Reshaping a minibinder against a Treponema membrane protein

A proline sits partway along the first helix of our target, a putative integral membrane protein from Treponema, amid a run of mostly greasy side chains. The binder is a helical miniprotein of 83 residues.

Target: MLKKILKWIPSIFIASCSFYLSSQEHLEHMPSFWNADKVVHFFCYSGFCFFTAFACNIKSYKKVWLPLLIISLWGISDEIHQSFVPGRSASVFDWMADTLGALLGALVYVKFVSLVSNWLKAKH

Starting binder: GIIERFAEIYIRPSEELRRYRRELERERDRAEDPEEREELEFDAEMIEILRRLSLAHLAFKLLLAGQGSPELIRRILRAAFAP

The predicted pose of the binder on its target:
Amino acid sequence: MLKKILKWIPSIFIASCSFYLSSQEHLEHMPSFWNADKVVHFFCYSGFCFFTAFACNIKSYKKVWLPLLIISLWGISDEIHQSFVPGRSASVFDWMADTLGALLGALVYVKFVSLVSNWLKAKH
Amino acid sequence: GIIERFAEIYIRPSEELRRYRRELERERDRAEDPEEREELEFDAEMIEILRRLSLAHLAFKLLLAGQGSPELIRRILRAAFAP
């Protein structure tokens, strides 16, 4: 149904915010000790992929590859974009953290689908 | 801040999900197949839950970032949980 496109609204707004922040030389680099920036990237992409899995209507673990692929490709394009921003450099390790975070988000979404389904069955 | 502006802009598009949920509920009421009715009910509930989660997530991010007025946060939560 054409209305299924509306499920992309949360994911599109997250992507827009992410792109805007990645274009800013100052706001994208938070001070970090150790690997805190990787942890932030990991959890941000987890949320991003969670809502992307919702948009893709994923109901099983066998389908998590689809939202993961979409978000991983987004991460590659964002790294390419960053290579043109002064003072920024592309990093395969940032992309790897983003992709691992996205995997978690997709897996959590599928578990959430199961929990809601069981909850609805219990109410009847 | 920038996150505050995105939060203000998001409230209206998120209402389109509420309209879609209502449309699915009307379709559920017309469906005769019990399996189709169950699927439509699940889809409608998932849309509503995820709409509320996206708004709550925005409010939570504003609170953690120390951005957003109490009125904006109240508007977001009202949009998430008002009937």
């Amino acid at each position: 149904m054409l209305k299924k496109i509306l499920k992309w609204i949360p994911s599109i707004f997250i992507a827009s915010c992410s792109f805007y922040l990645s274009s800013q030389e100052h706001l994208e680099h938070m001070p970090s000790f150790w690997n805190a920036d990787k942890v932030v990237h990991f959890f941000c992409y987890s949320g991003f992929c969670f809502f992307t899995a919702f948009a893709c209507n994923i109901k099983s673990y066998k389908k998590v590859w689809l939202p993961l692929l979409i978000i991983s490709l987004w991460g590659i394009s964002d790294e390419i974009h960053q290579s043109f921003v002064p003072g920024r450099s592309a990093s395969v390790f940032d992309w790897m953290a983003d992709t691992l975070g996205a995997l978690l988000g997709a897996l959590v979404y599928v578990k959430f689908v199961s929990l809601v389904s069981n909850w609805l069955k219990a109410k009847h | 801040g920038i996150i505050e502006r995105f939060a203000e802009i998001y409230i209206r598009p998120s209402e389109e999900l509420r309209r879609y949920r209502r449309e699915l509920e009307r379709e559920r009421d017309r469906a005769e197949d019990p399996e189709e009715r169950e699927e439509l009910e699940f889809d409608a509930e998932m849309i509503e839950i995820l709409r509320r989660l996206s708004l709550a997530h925005l409010a939570f991010k504003l609170l953690l970032a120390g951005q957003g007025s109490p009125e904006l946060i109240r508007r977001i939560l009202r949009a998430a949980f008002a009937p």

All structures here are computed, and every verdict on binding is a prediction drawn from them, not a measurement. The binder's first helix lies along the target's N-terminal stretch, which includes that proline, P10. Its second helix reaches target F50, F51, F54 and the C-terminal helix. Swaps always refer to the binder, and each mutant is compared with the template, the best design up to that point.

1. E16T and L50M. In the first helix, E16 rests on target L6; in the second, L50 sits among target F50, F51, F54 and F112. It would seem that the pair leaves predicted affinity about where it was, so the template stays. T16 still meets target L6, and M50 keeps the aromatic cluster while adding target Y109. A flexible methionine apparently serves here much as leucine does.

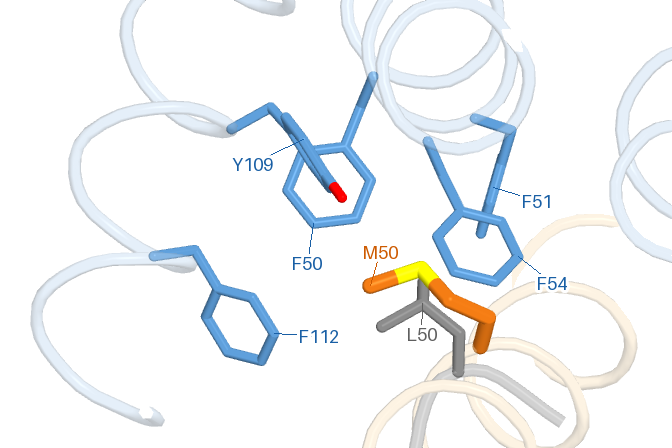
L50M beside target F50, F51, F54, Y109 and F112, with the old side chain gray, the new one orange and the target's residues blue. Throughout, dashed lines are the polar contacts of just the one model drawn; the text follows the consensus of the predictions, so the two can differ.

2. Y20E and E27A. Binder Y20 lies across target K3, K4, L6 and K7, while E27, farther along the first helix, grazes target M1. The modelled effect is strongly unfavorable, and the mutant is dropped. It has no reliable docked position, so there are no contacts to read. Losing the ring, losing the acid at 27, or the combination could be responsible.

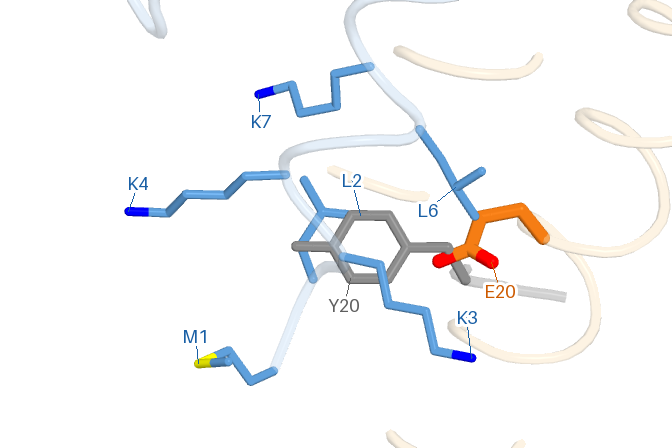
Y20E with target M1, L2, K3, K4, L6 and K7.

3. Y20N and E27S. The same binder residues, facing the target's lysine-rich N-terminus, now become small, neutral and polar. With these in place, the target is predicted to be engaged far worse than by the template. Again the binder cannot be placed with confidence. Both mutants remove the ring and E27 together, so neither separates their roles, though an acid near those lysines is plausibly useful.

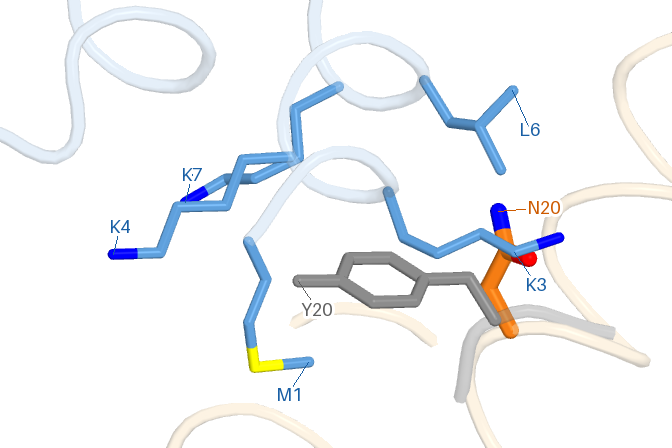
Y20N laid onto the template's pose, with target M1, K3, K4, L6 and K7.

4. D43R and S54L. Both are on the second helix, where D43 forms a salt bridge with target K59 and S54 tucks against target P10 and F51. Predicted affinity falls steeply, and the template stands. No trustworthy pose emerges. Arginine would face a like charge, and leucine may be too big for the serine's niche, but either explanation is a guess.

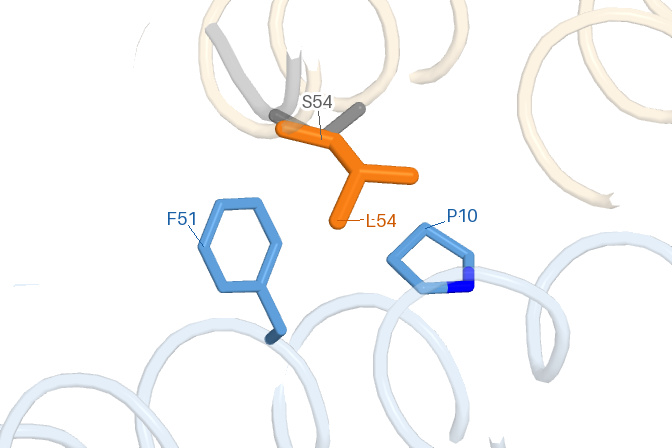
S54L laid onto the template's pose, with target P10 and F51.

5. Next come Y20P and M46N. Y20 covers the target's N-terminal lysines and L6, and M46 on the second helix leans on target Y109, F112 and V116. The pair is expected to hurt binding badly and is discarded. The model finds no settled complex. Proline may disrupt the first helix, and asparagine would put a polar amide against an oily patch.

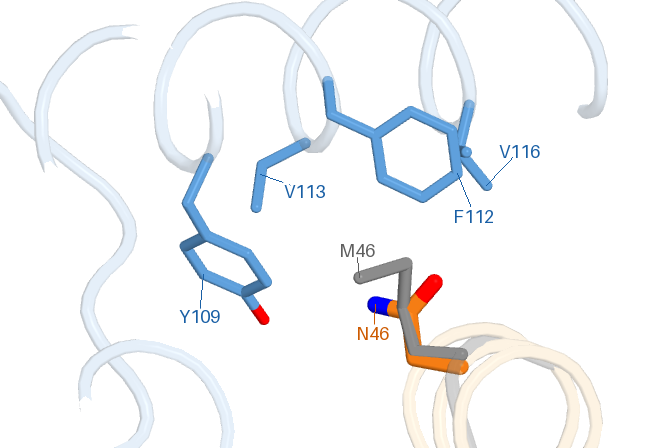
M46N laid onto the template's pose, with target Y109, F112, V113 and V116.

6. P13A and Y20E. Binder P13, inside the first helix, touches target I9, and Y20 still spans target K3, K4, L6 and K7. This mutant is predicted to bind more tightly and becomes the template. A13 meets target F13, E20 lies against target K3 and L6, and binder E27 gains a salt bridge to K3. Binder H57 also reaches target F51, while the bridge from D43 to target K59 goes. Alanine probably regularizes the helix, and acids suit the nearby lysines. Since Y20E also appeared in mutant 2, its effect seems to depend on its company: here E27 is kept and the proline is gone.

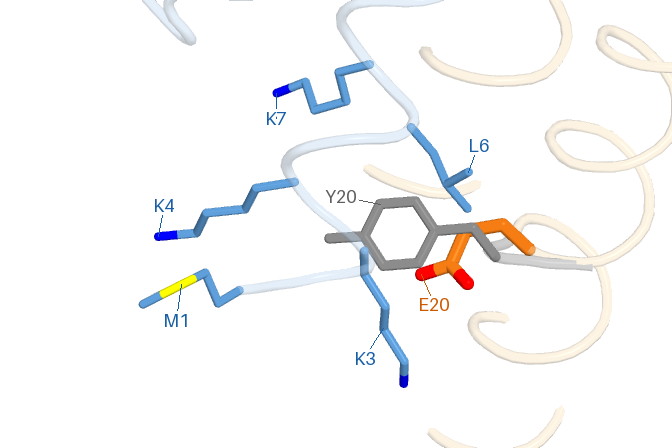
Y20E with target M1, K3, K4, L6 and K7.

7. F6K and E20L. On the first helix, F6 nestles against target F13, S16 and C17, and E20 against target K3 and L6. It would seem that these swaps leave predicted affinity much lower, and they are not kept. The docking is too uncertain to interpret. I suspect a charge is unwelcome on the largely nonpolar patch under position 6, though the acid facing target K3 is lost as well.

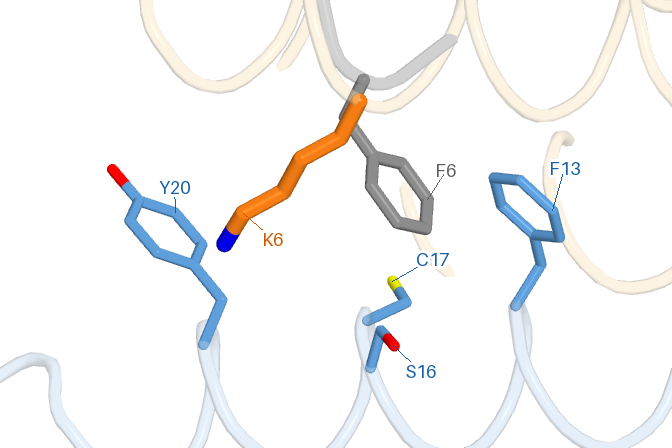
F6K laid onto the template's pose, with target F13, S16, C17 and Y20.

8. I9A and K61M. Binder I9 contacts target F13. K61, late in the second helix, lies along target C17, S18 and L21 and hydrogen-bonds to S18. The computed effect is favorable, and both swaps go into the template. A9 only skims target F13, while M61 gives up the hydrogen bond and settles against target C17, F43 and C44. Binder H57 and F60 now meet target F43 too, with H57 hydrogen-bonding to its backbone. An uncharged chain likely suits this greasy spot between target helices, although I9A may contribute.

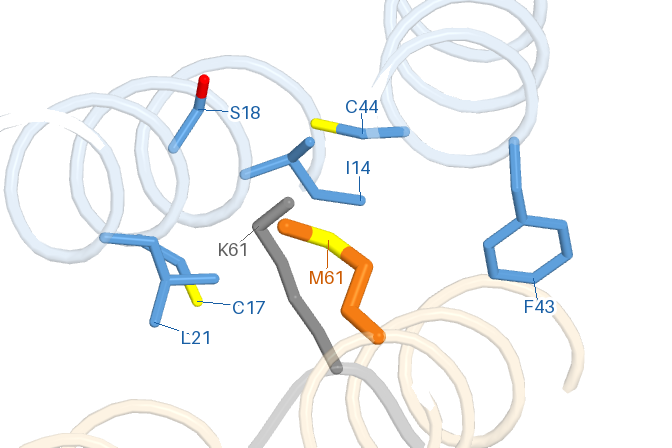
K61M with target I14, C17, S18, L21, F43 and C44.

9. E16V and L24Y. In the first helix, E16 now just brushes target L6 and I9, and L24 touches target L2. With the pair in place, modelled engagement is worse than the template's, so we leave it behind. V16 sits more firmly on target L6 and I9, Y24 turns to target K3, and binder A65 loses target L21. The local packing looks reasonable and does not explain the drop.

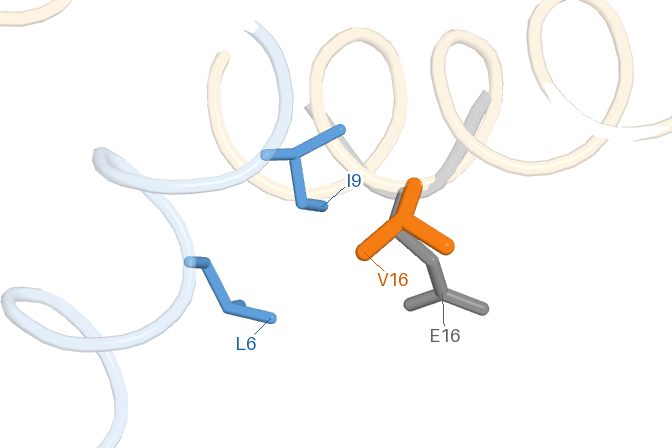
E16V with target L6 and I9.

10. Y10W and A13I. Binder Y10 covers target I9, P10 and F13, and A13, a turn away, also meets F13. Predicted affinity goes down sharply, and the template is unchanged. W10 shifts to target F13 and I14, and I13 contacts target I9 and F13. Binder L17 loses target I9 and P10, and H57 loses its hydrogen bond. The added bulk may prop the first helix away from the target.

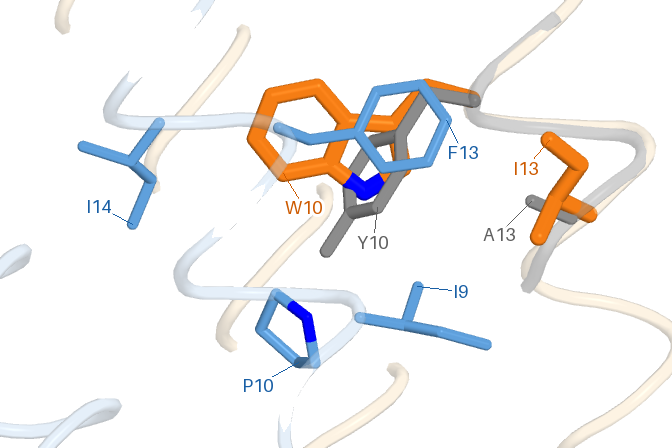
Y10W and A13I with target I9, P10, F13 and I14.

11. Now take A9Y and A13Y. Both alanines face target F13 from the first helix, A9 only lightly. The swaps are predicted to hurt binding and are set aside. Y9 hardly reaches target I9, whereas Y13 spreads over target L6, I9 and P10 and hydrogen-bonds to the L6 backbone. Yet binder L17 again loses target I9 and P10, and F6 loses target S16. Large residues here seem to win contacts at their neighbors' expense.

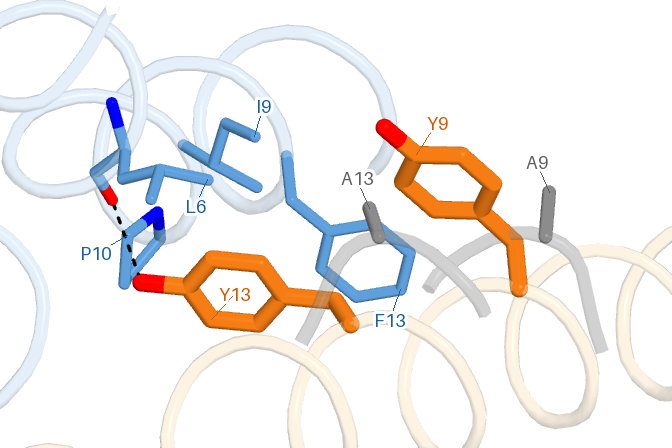
A13Y and A9Y with target L6, I9, P10 and F13.

12. I47V and L62Y. On the second helix, I47 contacts target L2 and F54, and L62 grazes target C17. This mutant is expected to bind much like the template, which we keep. V47 has only a light hold on target F54, and Y62 stays as marginal as the leucine. Both positions probably lie at the forgiving rim of the interface.

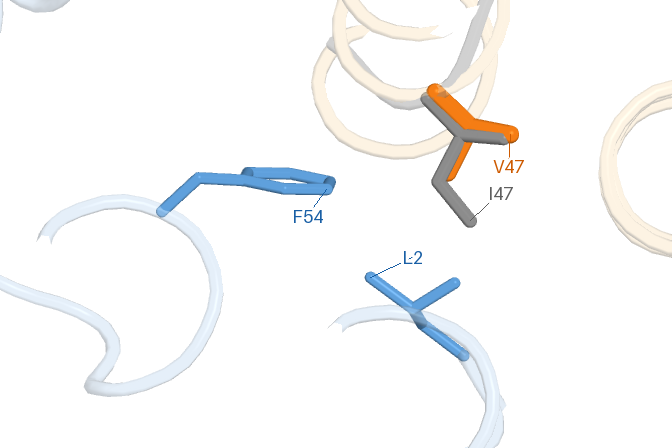
I47V with target L2 and F54.

13. Y10F and F60G. Binder Y10 lies over target I9, P10 and F13, and F60 on the second helix leans on target F43. It would seem that the pair leaves predicted affinity higher, and this is the new template. F10 moves onto target F13 and I14, while G60 scarcely meets F43. Binder A9 closes on target F13, and M61 adds target I14 and S18. Shedding a hydroxyl may suit this oily surface, and removing the ring at 60 may let the helix settle. W10 reached the same target residues in mutant 10, so those contacts alone cannot explain the gain.

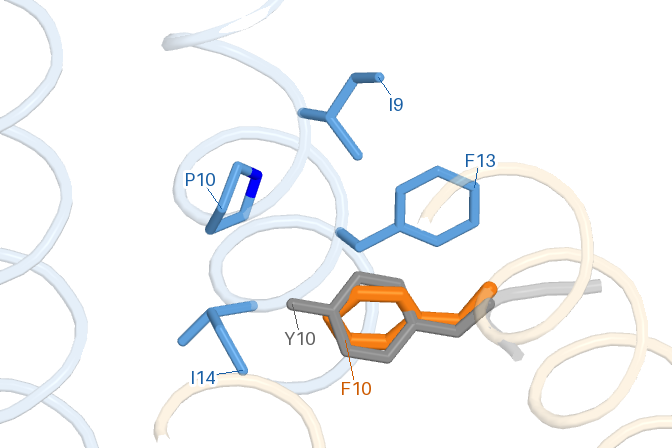
Y10F with target I9, P10, F13 and I14.

14. H57Y and Q67E. H57 on the second helix fits among target I14, F43, G47 and F51 and hydrogen-bonds to the F43 backbone; Q67, in the following loop, touches target L27. The predicted effect is unfavorable, so neither is adopted. Y57 keeps target I14, G47 and F51 but loses F43, and E67 merely skims target L21. Binder M61 loses target F43 and C44, and L64 loses F43. The longer ring may be wedging the helices apart.

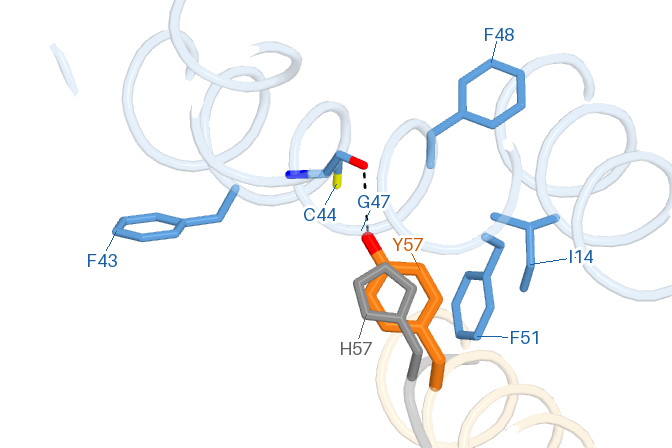
H57Y with target I14, F43, C44, G47, F48 and F51.

15. L24F and L53M. Binder L24 now only grazes target M1, while L53 on the second helix sits against target F50, F51 and F112. With these swaps, the target is predicted to be engaged less well, and the template holds. F24 finds no lasting partner, and M53 keeps the leucine's contacts. These say little about the cause, though both mutants with an aromatic at 24 have fared worse.

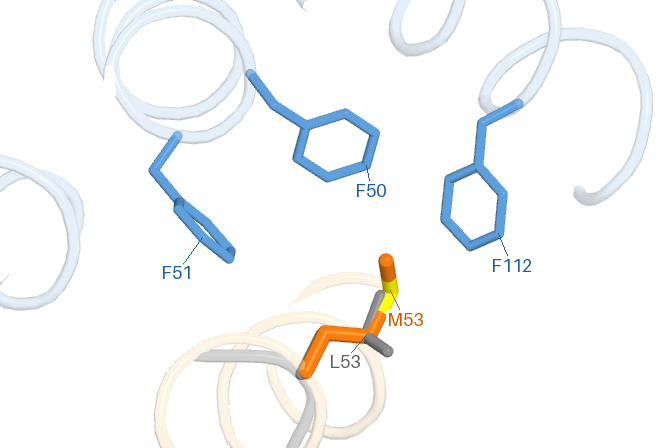
L53M with target F50, F51 and F112.

16. F6L and L40Q. F6 rests on target F13, S16 and C17, and L40 on the second helix brushes target M1. Predicted affinity stays about the same, as does the template. L6 meets the same target residues as the phenylalanine, and Q40 remains peripheral. Position 6 apparently can do without a ring if it stays hydrophobic. Binder H57 loses its hydrogen bond here at no evident cost.

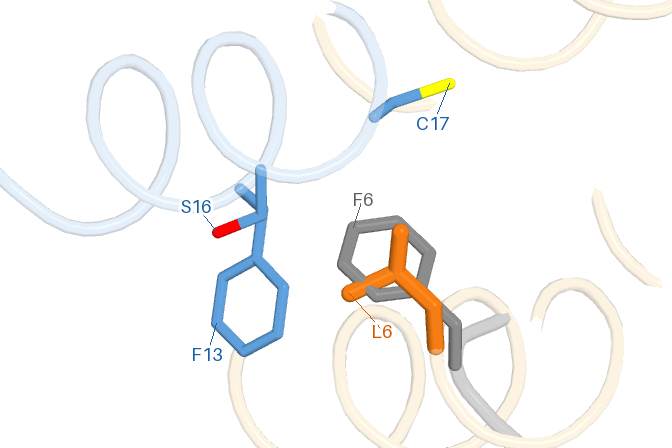
F6L with target F13, S16 and C17.

17. Consider E16D and H57Y. E16 lightly touches target L6 and I9, and H57 occupies its niche among target I14, F43, G47 and F51. The pair is predicted to hurt binding and is not carried forward. D16 behaves like the glutamate, and this time Y57 keeps the hydrogen bond to the target F43 backbone. Even so, binder M61 and L64 lose the same contacts as in mutant 14. That repeat suggests the tyrosine's size matters more than the hydrogen bond, though H57Y is never tested alone.

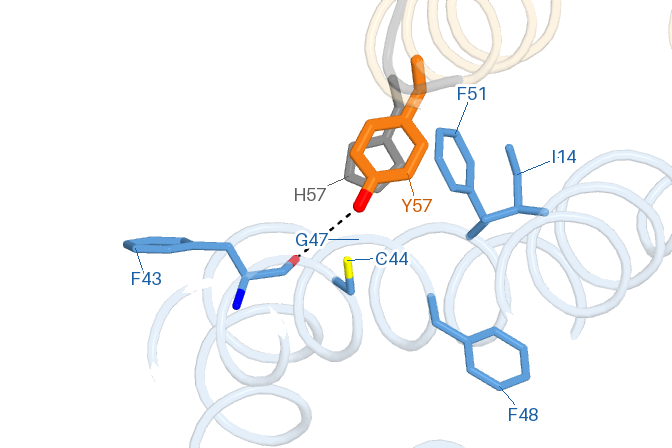
H57Y with target I14, F43, C44, G47, F48 and F51.

The best design is mutant 13, which carries I9A, Y10F, P13A, Y20E, F60G and K61M. It is predicted to bind far better than the starting design, with a confidently modelled interface.

Final binder: GIIERFAEAFIRASEELRRERRELERERDRAEDPEEREELEFDAEMIEILRRLSLAHLAGMLLLAGQGSPELIRRILRAAFAP

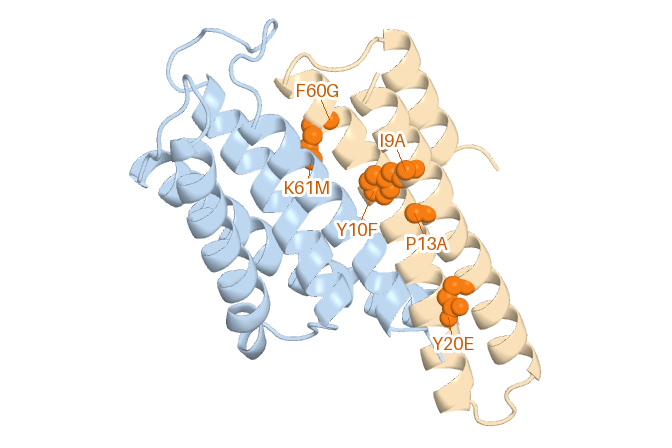
The whole final complex, with the target pale blue, the binder pale orange and side chains that differ from the start as orange spheres.

What the predictions favor is a close, mostly hydrophobic fit along both binder helices. Every swap came paired with another, so the preferences at single positions are inferences. On the first helix, they point to phenylalanine or leucine at 6, phenylalanine at 10 and alanines at 9 and 13, all around target F13, with binder L17 on target L6, I9 and P10. Glutamates at 20 and 27 suit the target's basic N-terminus.

On the second helix, nonpolar side chains at 42, 46, 49, 50 and 53 cover the target's F50, F51 and F54 cluster and its C-terminal helix. The favored design keeps a small serine at 54 and a compact histidine at 57, with glycine at 60 and methionine at 61 near target F43. The predictions argue against bulk at 9 and 13, tyrosine at 57 and aromatics at 24. More tentatively, they discourage polar or charged residues at 6 and 46, proline within the first helix, and giving up the acid at 27.